# Substitutions in a minibinder against a Cellulophaga PH domain-containing protein

The target is a PH domain-containing protein from Cellulophaga, or possibly one domain of it. Its site is largely helical, with aromatic and aliphatic side chains alongside charged ones.

Target sequence: MNTKLFYNHEEDRSIMMKKDKEELRNWISNLEFIAEELGYLIEIESRIANQKTIKQELHNLQKENAEMVVEMRRYNNTTLGNLECDTVECDAFYLENHERKRNEYLAHIRKYRKTKTKTFSLILLKTA

The binder has 94 residues and starts as: MKRKKNISFFRQILKGIYGSSLVKSALSSFSGEIAELIESAYQAAMEALAEEADDEAIQSLIDILERKKRRVGNENAKNILQIFILLLKMAKHQ

Folding the sequences together gives this model.
């Protein structure tokens, strides 16, 4: 039993949902930004570094990013857009699901930033 | 914002690529007309990536280089112009 959720206020839920919708909108915007950058990075890598390992990492990221855009848009349109909770159990399930998606998003962003840095390091080495 | 640092970074990459043995070897094999095209494209790209870069100026150069790339017949020259275009796109995207 989760004793921290003895009371459930409609106002608090409404504020939380609005904040989560704004957060999700920002995630989608950033993923679309990354999709454009990945297209450029893949072409630059192929023309300059042409390294099998980093090329595969970039293509894997491109696929993962595209899948995440679809997942987050679906989440926005189905769960987050239509959620009506009137129990503590429903609220807990939603909160856990949203936190899981946030962690997936953040892990993806960290992986992209690391791979982007690695790609440019290889480019600088090849042009030295 | 980090725009100034990022533009300087892409200018550095462009300079390194243009000075690479791959590009220099290709330049030595080009006709005078094609070599002049690539050298003028490089100078324009270096200017567009100047410290006070303007996104509209960068986009204008991208459009010019895309047209020149389509018209040049030499595949190595096309590849070099495409690399310049990609670096300009990355710089503008920052």
């Amino acid at each position: 039993m989760n004793t921290k959720l003895f009371y459930n206020h409609e106002e608090d839920r409404s504020i939380m949902m609005k904040k989560d919708k704004e957060e999700l909108r920002n995630w989608i915007s950033n993923l679309e930004f990354i999709a454009e950058e990945l297209g450029y990075l893949i072409e630059i890598e192929s023309r300059i570094a042409n390294q099998k390992t980093i090329k595969q990492e970039l293509h894997n990221l491109q696929k993962e990013n595209a899948e995440m855009v679809v997942e987050m848009r679906r989440y926005n349109n189905t769960t987050l857009g239509n959620l009506e909770c009137d129990t503590v159990e429903c609220d807990a399930f939603y909160l856990e699901n949203h936190e899981r998606k946030r962690n997936e998003y953040l892990a993806h962003i960290r992986k992209y930033r690391k791979t982007k840095t690695k790609t440019f390091s290889l480019i600088l080495l090849k042009t030295a | 914002m980090k725009r100034k640092k990022n533009i300087s970074f892409f200018r550095q990459i462009l300079k390194g690529i243009y000075g690479s043995s791959l590009v220099k070897s290709a330049l030595s094999s080009f006709s005078g007309e094609i070599a002049e095209l690539i050298e003028s494209a490089y100078q324009a790209a270096m200017e567009a990536l100047a410290e006070e870069a303007d996104d509209e100026a960068i986009q204008s150069l991208i459009d010019i280089l895309e047209r020149k790339k389509r018209r040049v017949g030499n595949e190595n020259a096309k590849n070099i112009l495409q690399i310049f275009i990609l670096l300009l796109k990355m710089a503008k995207h920052q």

In the starting model, binder helix 1 meets target Ile48, Phe120 and Leu124, while binder helix 5 lies along the target from Phe33 to Ile48. Each candidate is built from and compared with the working design, the best so far. All structures and outcomes here are computational predictions, not laboratory measurements.

## Candidate 1: F9V+K89E

The predicted result of F9V+K89E is a large loss in binding. In the working design, binder Phe9 (helix 1) rests against target Phe120, and binder Lys89 (helix 5) against target Tyr40. The candidate cannot be placed reliably on the target, so its contacts are unknown. Either the lost ring or the reversed charge could be responsible, and neither substitution is kept.

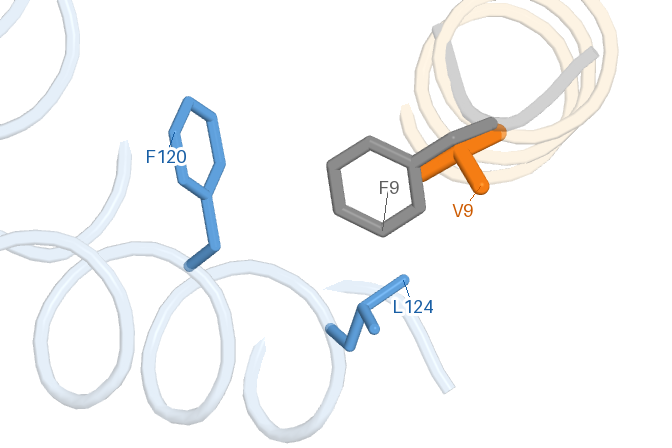
F9V is overlaid on the earlier pose, with the old side chain gray, the new one orange, and target Phe120 and Leu124 blue. Dashes in these pictures mark polar contacts in a single prediction; the discussion ignores those that don't recur across predictions.

## Candidate 2: L22M+H93M

When introduced into this binder, L22M+H93M improves predicted binding. Binder Met93 in helix 5 keeps the histidine's contacts with target Phe33, Glu36, Glu37 and Tyr40, and its flexible, nonpolar chain may fit the aromatic rings better. In helix 2, binder Met22 grazes target Arg47, whereas leucine has no lasting contact. The credit cannot be divided, and both substitutions enter the working design.

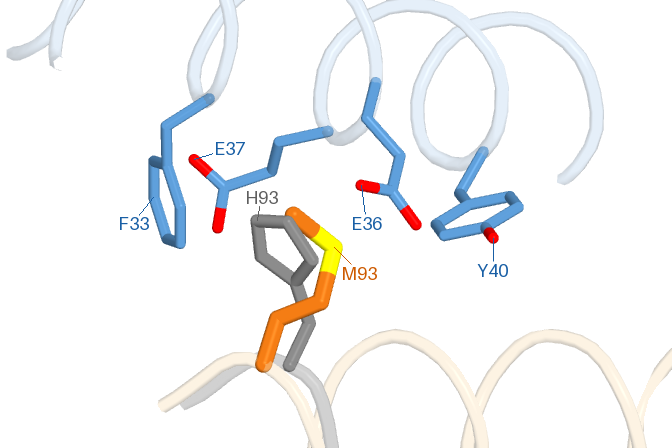
H93M is shown with target Phe33, Glu36, Glu37 and Tyr40.

## Candidate 3: L86A

With L86A, the binder is predicted to underperform the working design. Binder Leu86 in helix 5 spans target Tyr40, Glu43 and Ile44, but alanine reaches only Ile44. Binder Leu87 gains contact with that isoleucine as binder Met90 loses it, and binder Asn79 loses its hydrogen bond to target Arg47. The smaller side chain probably leaves the interface underfilled, and Leu86 stays.

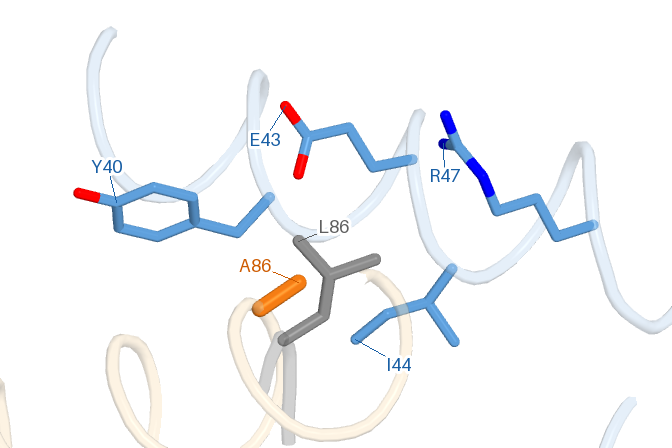
L86A is shown with target Tyr40, Glu43, Ile44 and Arg47.

## Candidate 4: Q82D+K89W

In terms of modelled binding, Q82D+K89W is a large step backward. Binder Gln82 in helix 5 hydrogen-bonds to target Glu43 and leans on target Arg47, while binder Lys89 meets target Tyr40. No dependable arrangement emerges for the candidate, which is set aside. Aspartate might repel the glutamate, or tryptophan might crowd the tyrosine.

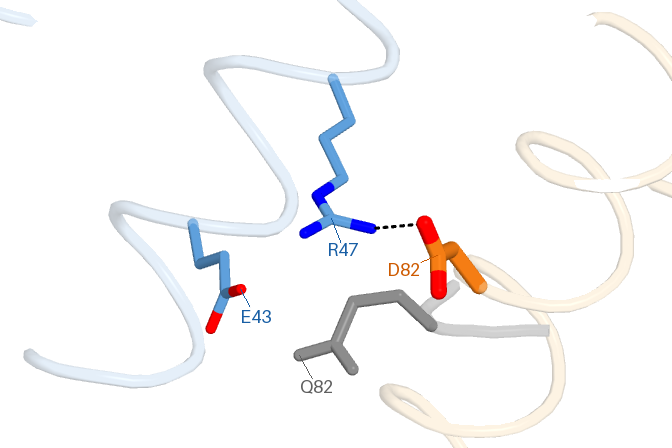
Q82D is shown with target Glu43 and Arg47.

## Candidate 5: G16S+N79D+Q82A

The binding prediction for G16S+N79D+Q82A is a gain. Binder Ser16 in helix 1 hydrogen-bonds to target Thr127, which glycine only brushes. In helix 5, binder Asp79 turns a hydrogen bond with target Arg47 into a salt bridge. Binder Ala82 still touches that arginine but gives up the hydrogen bond to target Glu43. The new polar interactions plausibly outweigh this loss, and all three substitutions are carried forward.

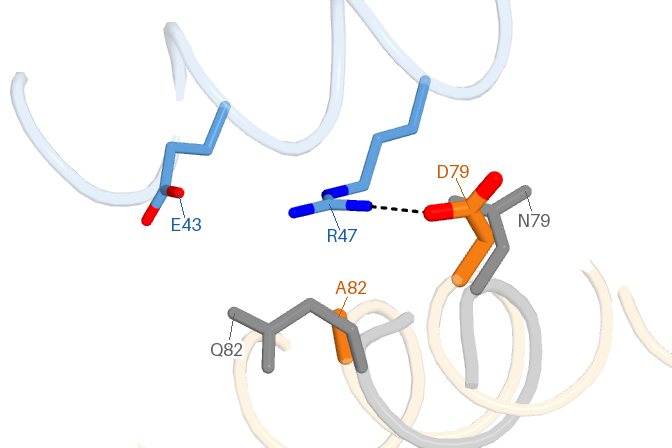
Q82A and N79D are shown with target Glu43 and Arg47.

## Candidate 6: F9T+S29K

Introducing F9T+S29K impairs predicted binding. Binder Thr9 does not maintain the phenylalanine's contact with target Phe120. Binder position 29 in helix 2 has no persistent target contact as serine or lysine. Lost aromatic packing is the likelier cause, although this pair alone cannot establish it. The working design is unchanged.

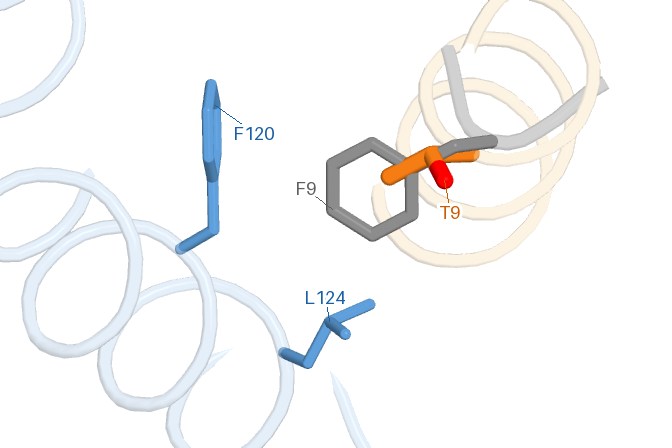
F9T is shown with target Phe120 and Leu124.

## Candidate 7: S16N+L86S

The binder carrying S16N+L86S is expected to fall far short of the working design. Binder Asn16 touches target Leu124 but lacks the serine's hydrogen bond to target Thr127. Binder Ser86 still meets target Tyr40 and Ile44 and now hydrogen-bonds to target Glu43. That bond may be poor compensation for leucine's nonpolar bulk, a reading consistent with L86A. Both substitutions are dropped.

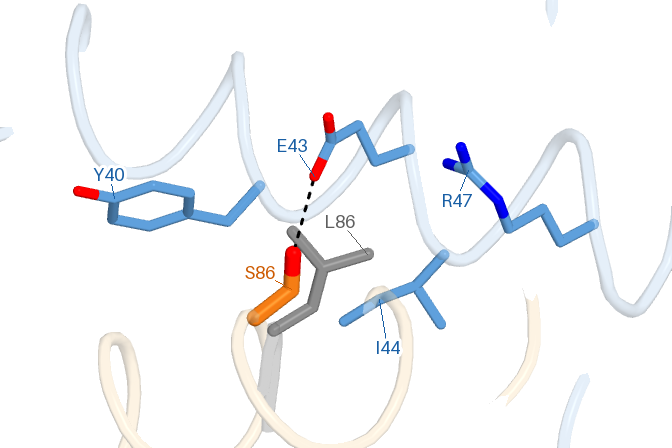
L86S is shown with target Tyr40, Glu43, Ile44 and Arg47.

## Candidate 8: M90F+Q94K

For computed binding, M90F+Q94K is a major setback. Binder Phe90 in helix 5 keeps the methionine's contacts with target Glu37, Tyr40 and Phe120 and adds target Leu41 and Lys116. At the binder's C terminus, Lys94 replaces a hydrogen bond to target Glu37 with a salt bridge, but also lies near target Lys116. Crowding by the rigid ring or repulsion between the lysines may outweigh the added contacts. Neither substitution is retained.

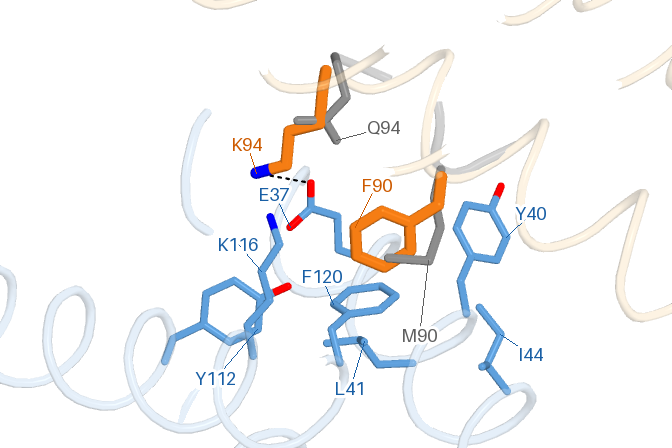
M90F and Q94K are shown with target residues including Glu37, Tyr40, Leu41, Lys116 and Phe120.

## Candidate 9: M22A+K89L+M90S

The prediction for M22A+K89L+M90S is a large loss in binding. In the working design, binder Met22 skims target Arg47 and Ile48, binder Lys89 meets target Tyr40, and binder Met90 spans target Glu37, Tyr40 and Phe120. The candidate's placement is too uncertain to assign contacts. Losing methionine between the aromatic rings is one possible cause, and the set is discarded.

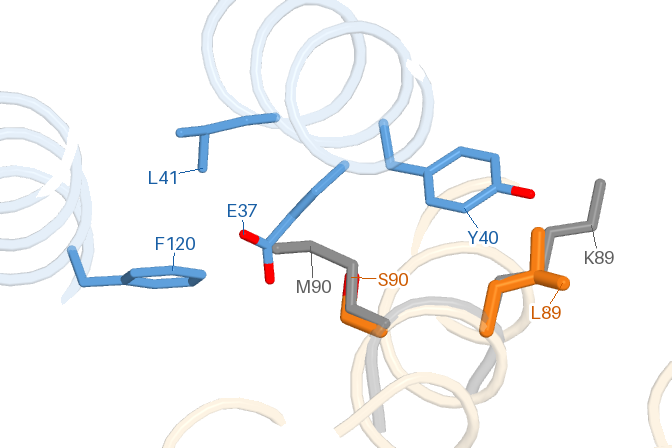
M90S and K89L are overlaid on the earlier pose with target Glu37, Tyr40, Leu41 and Phe120.

## Candidate 10: F9T

Introduced alone, F9T weakens predicted binding. Binder Thr9 again loses contact with target Phe120, so this substitution is costly even without S29K. A short, polar side chain apparently cannot replace the packing of one ring against another. Phe9 stays in the binder.

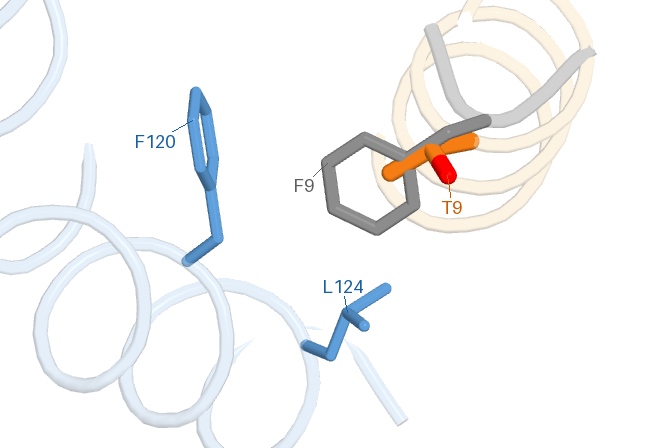
F9T appears beside target Phe120 and Leu124.

## Candidate 11: A82L+K89Y

With A82L+K89Y, the binder is predicted to perform far worse than the working design. Binder Leu82 and Tyr89 keep their predecessors' partners, target Arg47 and Tyr40 respectively, while binder Leu86 loses contact with target Glu43. Added bulk may disturb the fit, but these modest changes do not explain so large a loss. The pair is not adopted.

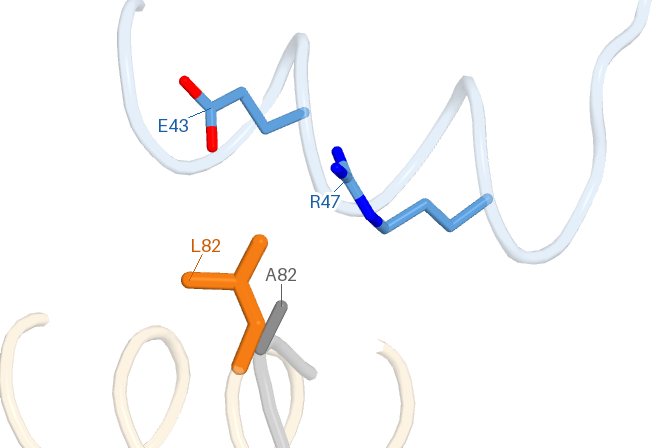
A82L is shown with target Glu43 and Arg47.

## Candidate 12: I13D+K89E

In terms of expected binding, I13D+K89E is a long step backward. Binder Ile13 in helix 1 normally nestles against target Phe120 and Leu124, and binder Lys89 against target Tyr40. The candidate yields no trustworthy complex and is dropped. Burying aspartate against nonpolar residues is probably costly, although the charge reversal may also contribute.

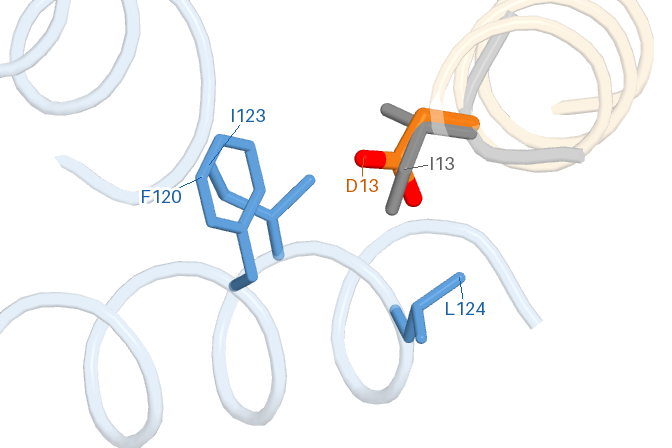
I13D is overlaid on the earlier pose with target Phe120, Ile123 and Leu124.

## Candidate 13: I64S

The computed effect of I64S on binding is a gain. Binder position 64 lies in helix 4 and makes no sustained contact with the target as either isoleucine or serine, so the contacts do not explain the result. Ser64 joins the working design.

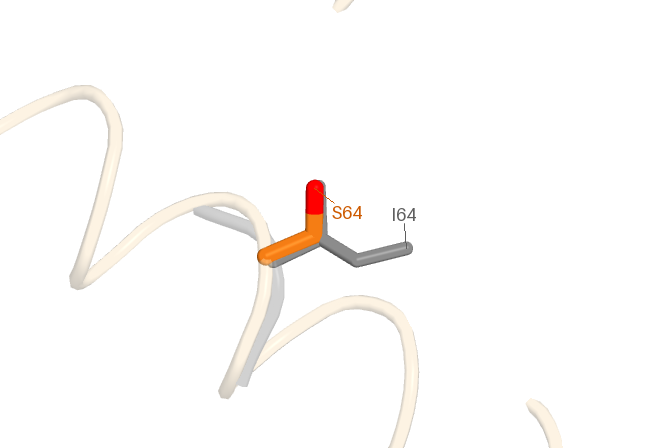
I64S is shown with no target residue near enough to draw.

## Candidate 14: F10Y+M93A

In this binder, F10Y+M93A greatly impairs modelled binding. Binder Tyr10 in helix 1 preserves the contact with target Phe120 and adds a hydrogen bond to target Lys116. Binder Ala93 keeps target Phe33 but no longer reaches target Glu36, Glu37 or Tyr40. The lost packing is a plausible cause, though the tyrosine is not tested separately. Neither substitution is kept.

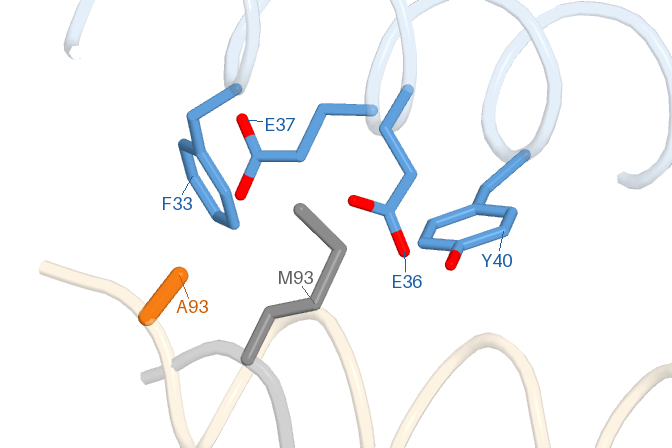
M93A is shown with target Phe33, Glu36, Glu37 and Tyr40.

## Candidate 15: I83M+M93F

The binder bearing I83M+M93F is predicted to trail the working design by a wide margin. Binder Met83 in helix 5 meets target Arg47 and Ile48, as isoleucine does. Binder Phe93 retains target Phe33, Glu36 and Tyr40 but loses Glu37. Farther away, binder Ile17 parts from target Ile123 and Thr127, and binder Ala82 from target Arg47. The new shapes may shift how both helices sit, and the pair is set aside.

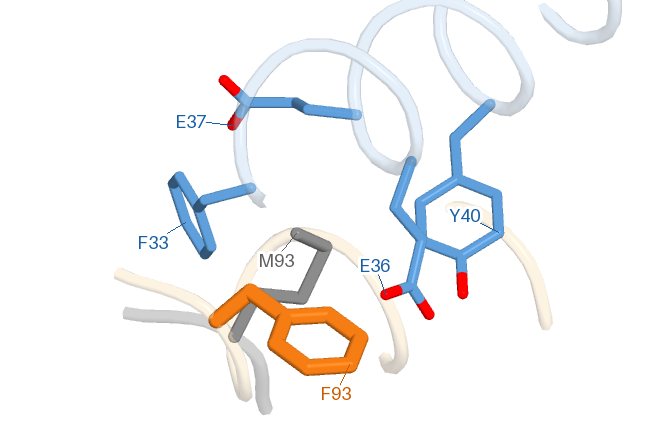
M93F is shown with target Phe33, Glu36, Glu37 and Tyr40.

## Candidate 16: Q12I+E52N

In terms of predicted binding, Q12I+E52N is neither a clear gain nor a clear loss. Binder Gln12 in helix 1 has only a glancing contact with target Leu124, which isoleucine does not sustain. Binder position 52, in a loop, has no stable target contact in either form. Both positions appear peripheral, and the working design stands.

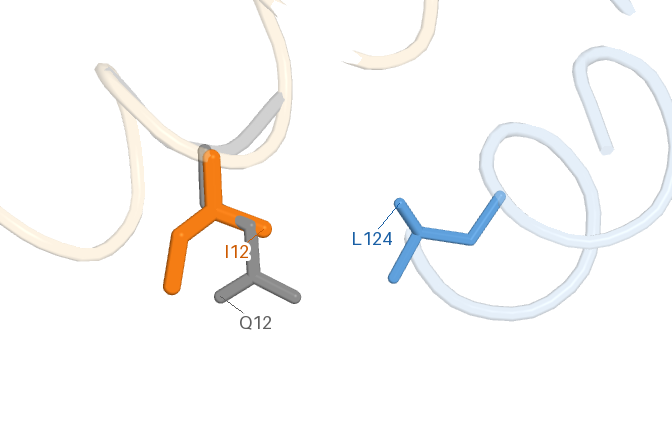
Q12I is shown with target Leu124.

## The final design: G16S+L22M+I64S+N79D+Q82A+H93M

The best design is candidate 13, which is predicted to bind far better than the start and has a confidently modelled interface.

Final sequence: MKRKKNISFFRQILKSIYGSSMVKSALSSFSGEIAELIESAYQAAMEALAEEADDEAIQSLIDSLERKKRRVGNENAKDILAIFILLLKMAKMQ

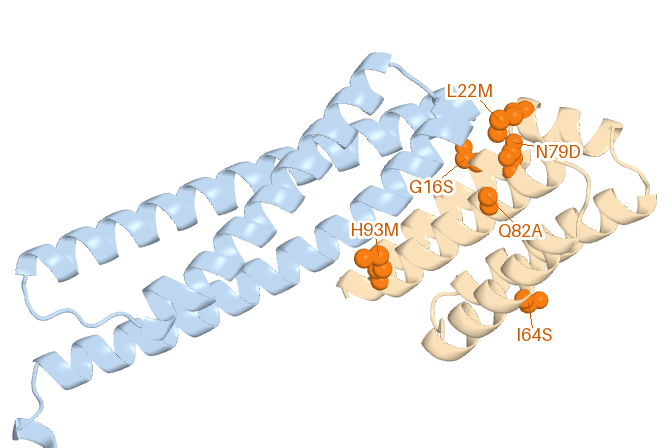
The final complex is shown with the target pale blue, the binder pale orange, and side chains that differ from the start as orange spheres.

## What this target wants from a binder

On binder helix 1, the predictions favor nonpolar Phe9, Phe10 and Ile13 around target Phe120, with the clearest evidence for the ring at position 9. Binder Ile17 extends this surface to target Ile48, Ile123 and Thr127, and binder Ser16 offers that threonine a hydrogen bond.

On binder helix 5, they favor aliphatic side chains: Ile83 against target Arg47 and Ile48, Leu86 and Leu87 against target Ile44, and flexible Met90 and Met93 beside target Tyr40. The favored design also places an acid at binder position 79 and a small residue at 82 next to target Arg47, while binder Gln94 hydrogen-bonds to target Glu37.

The predictions argue against shrinking binder Phe9 or Leu86. Evidence from combined substitutions, which is less certain, also discourages an acid at binder position 13 and either small or aromatic residues at 90 and 93. Every candidate that replaces binder Lys89 fares far worse, so retaining it is prudent, although it is never changed alone. Overall, the predictions favor polar interactions added while the nonpolar packing stays intact.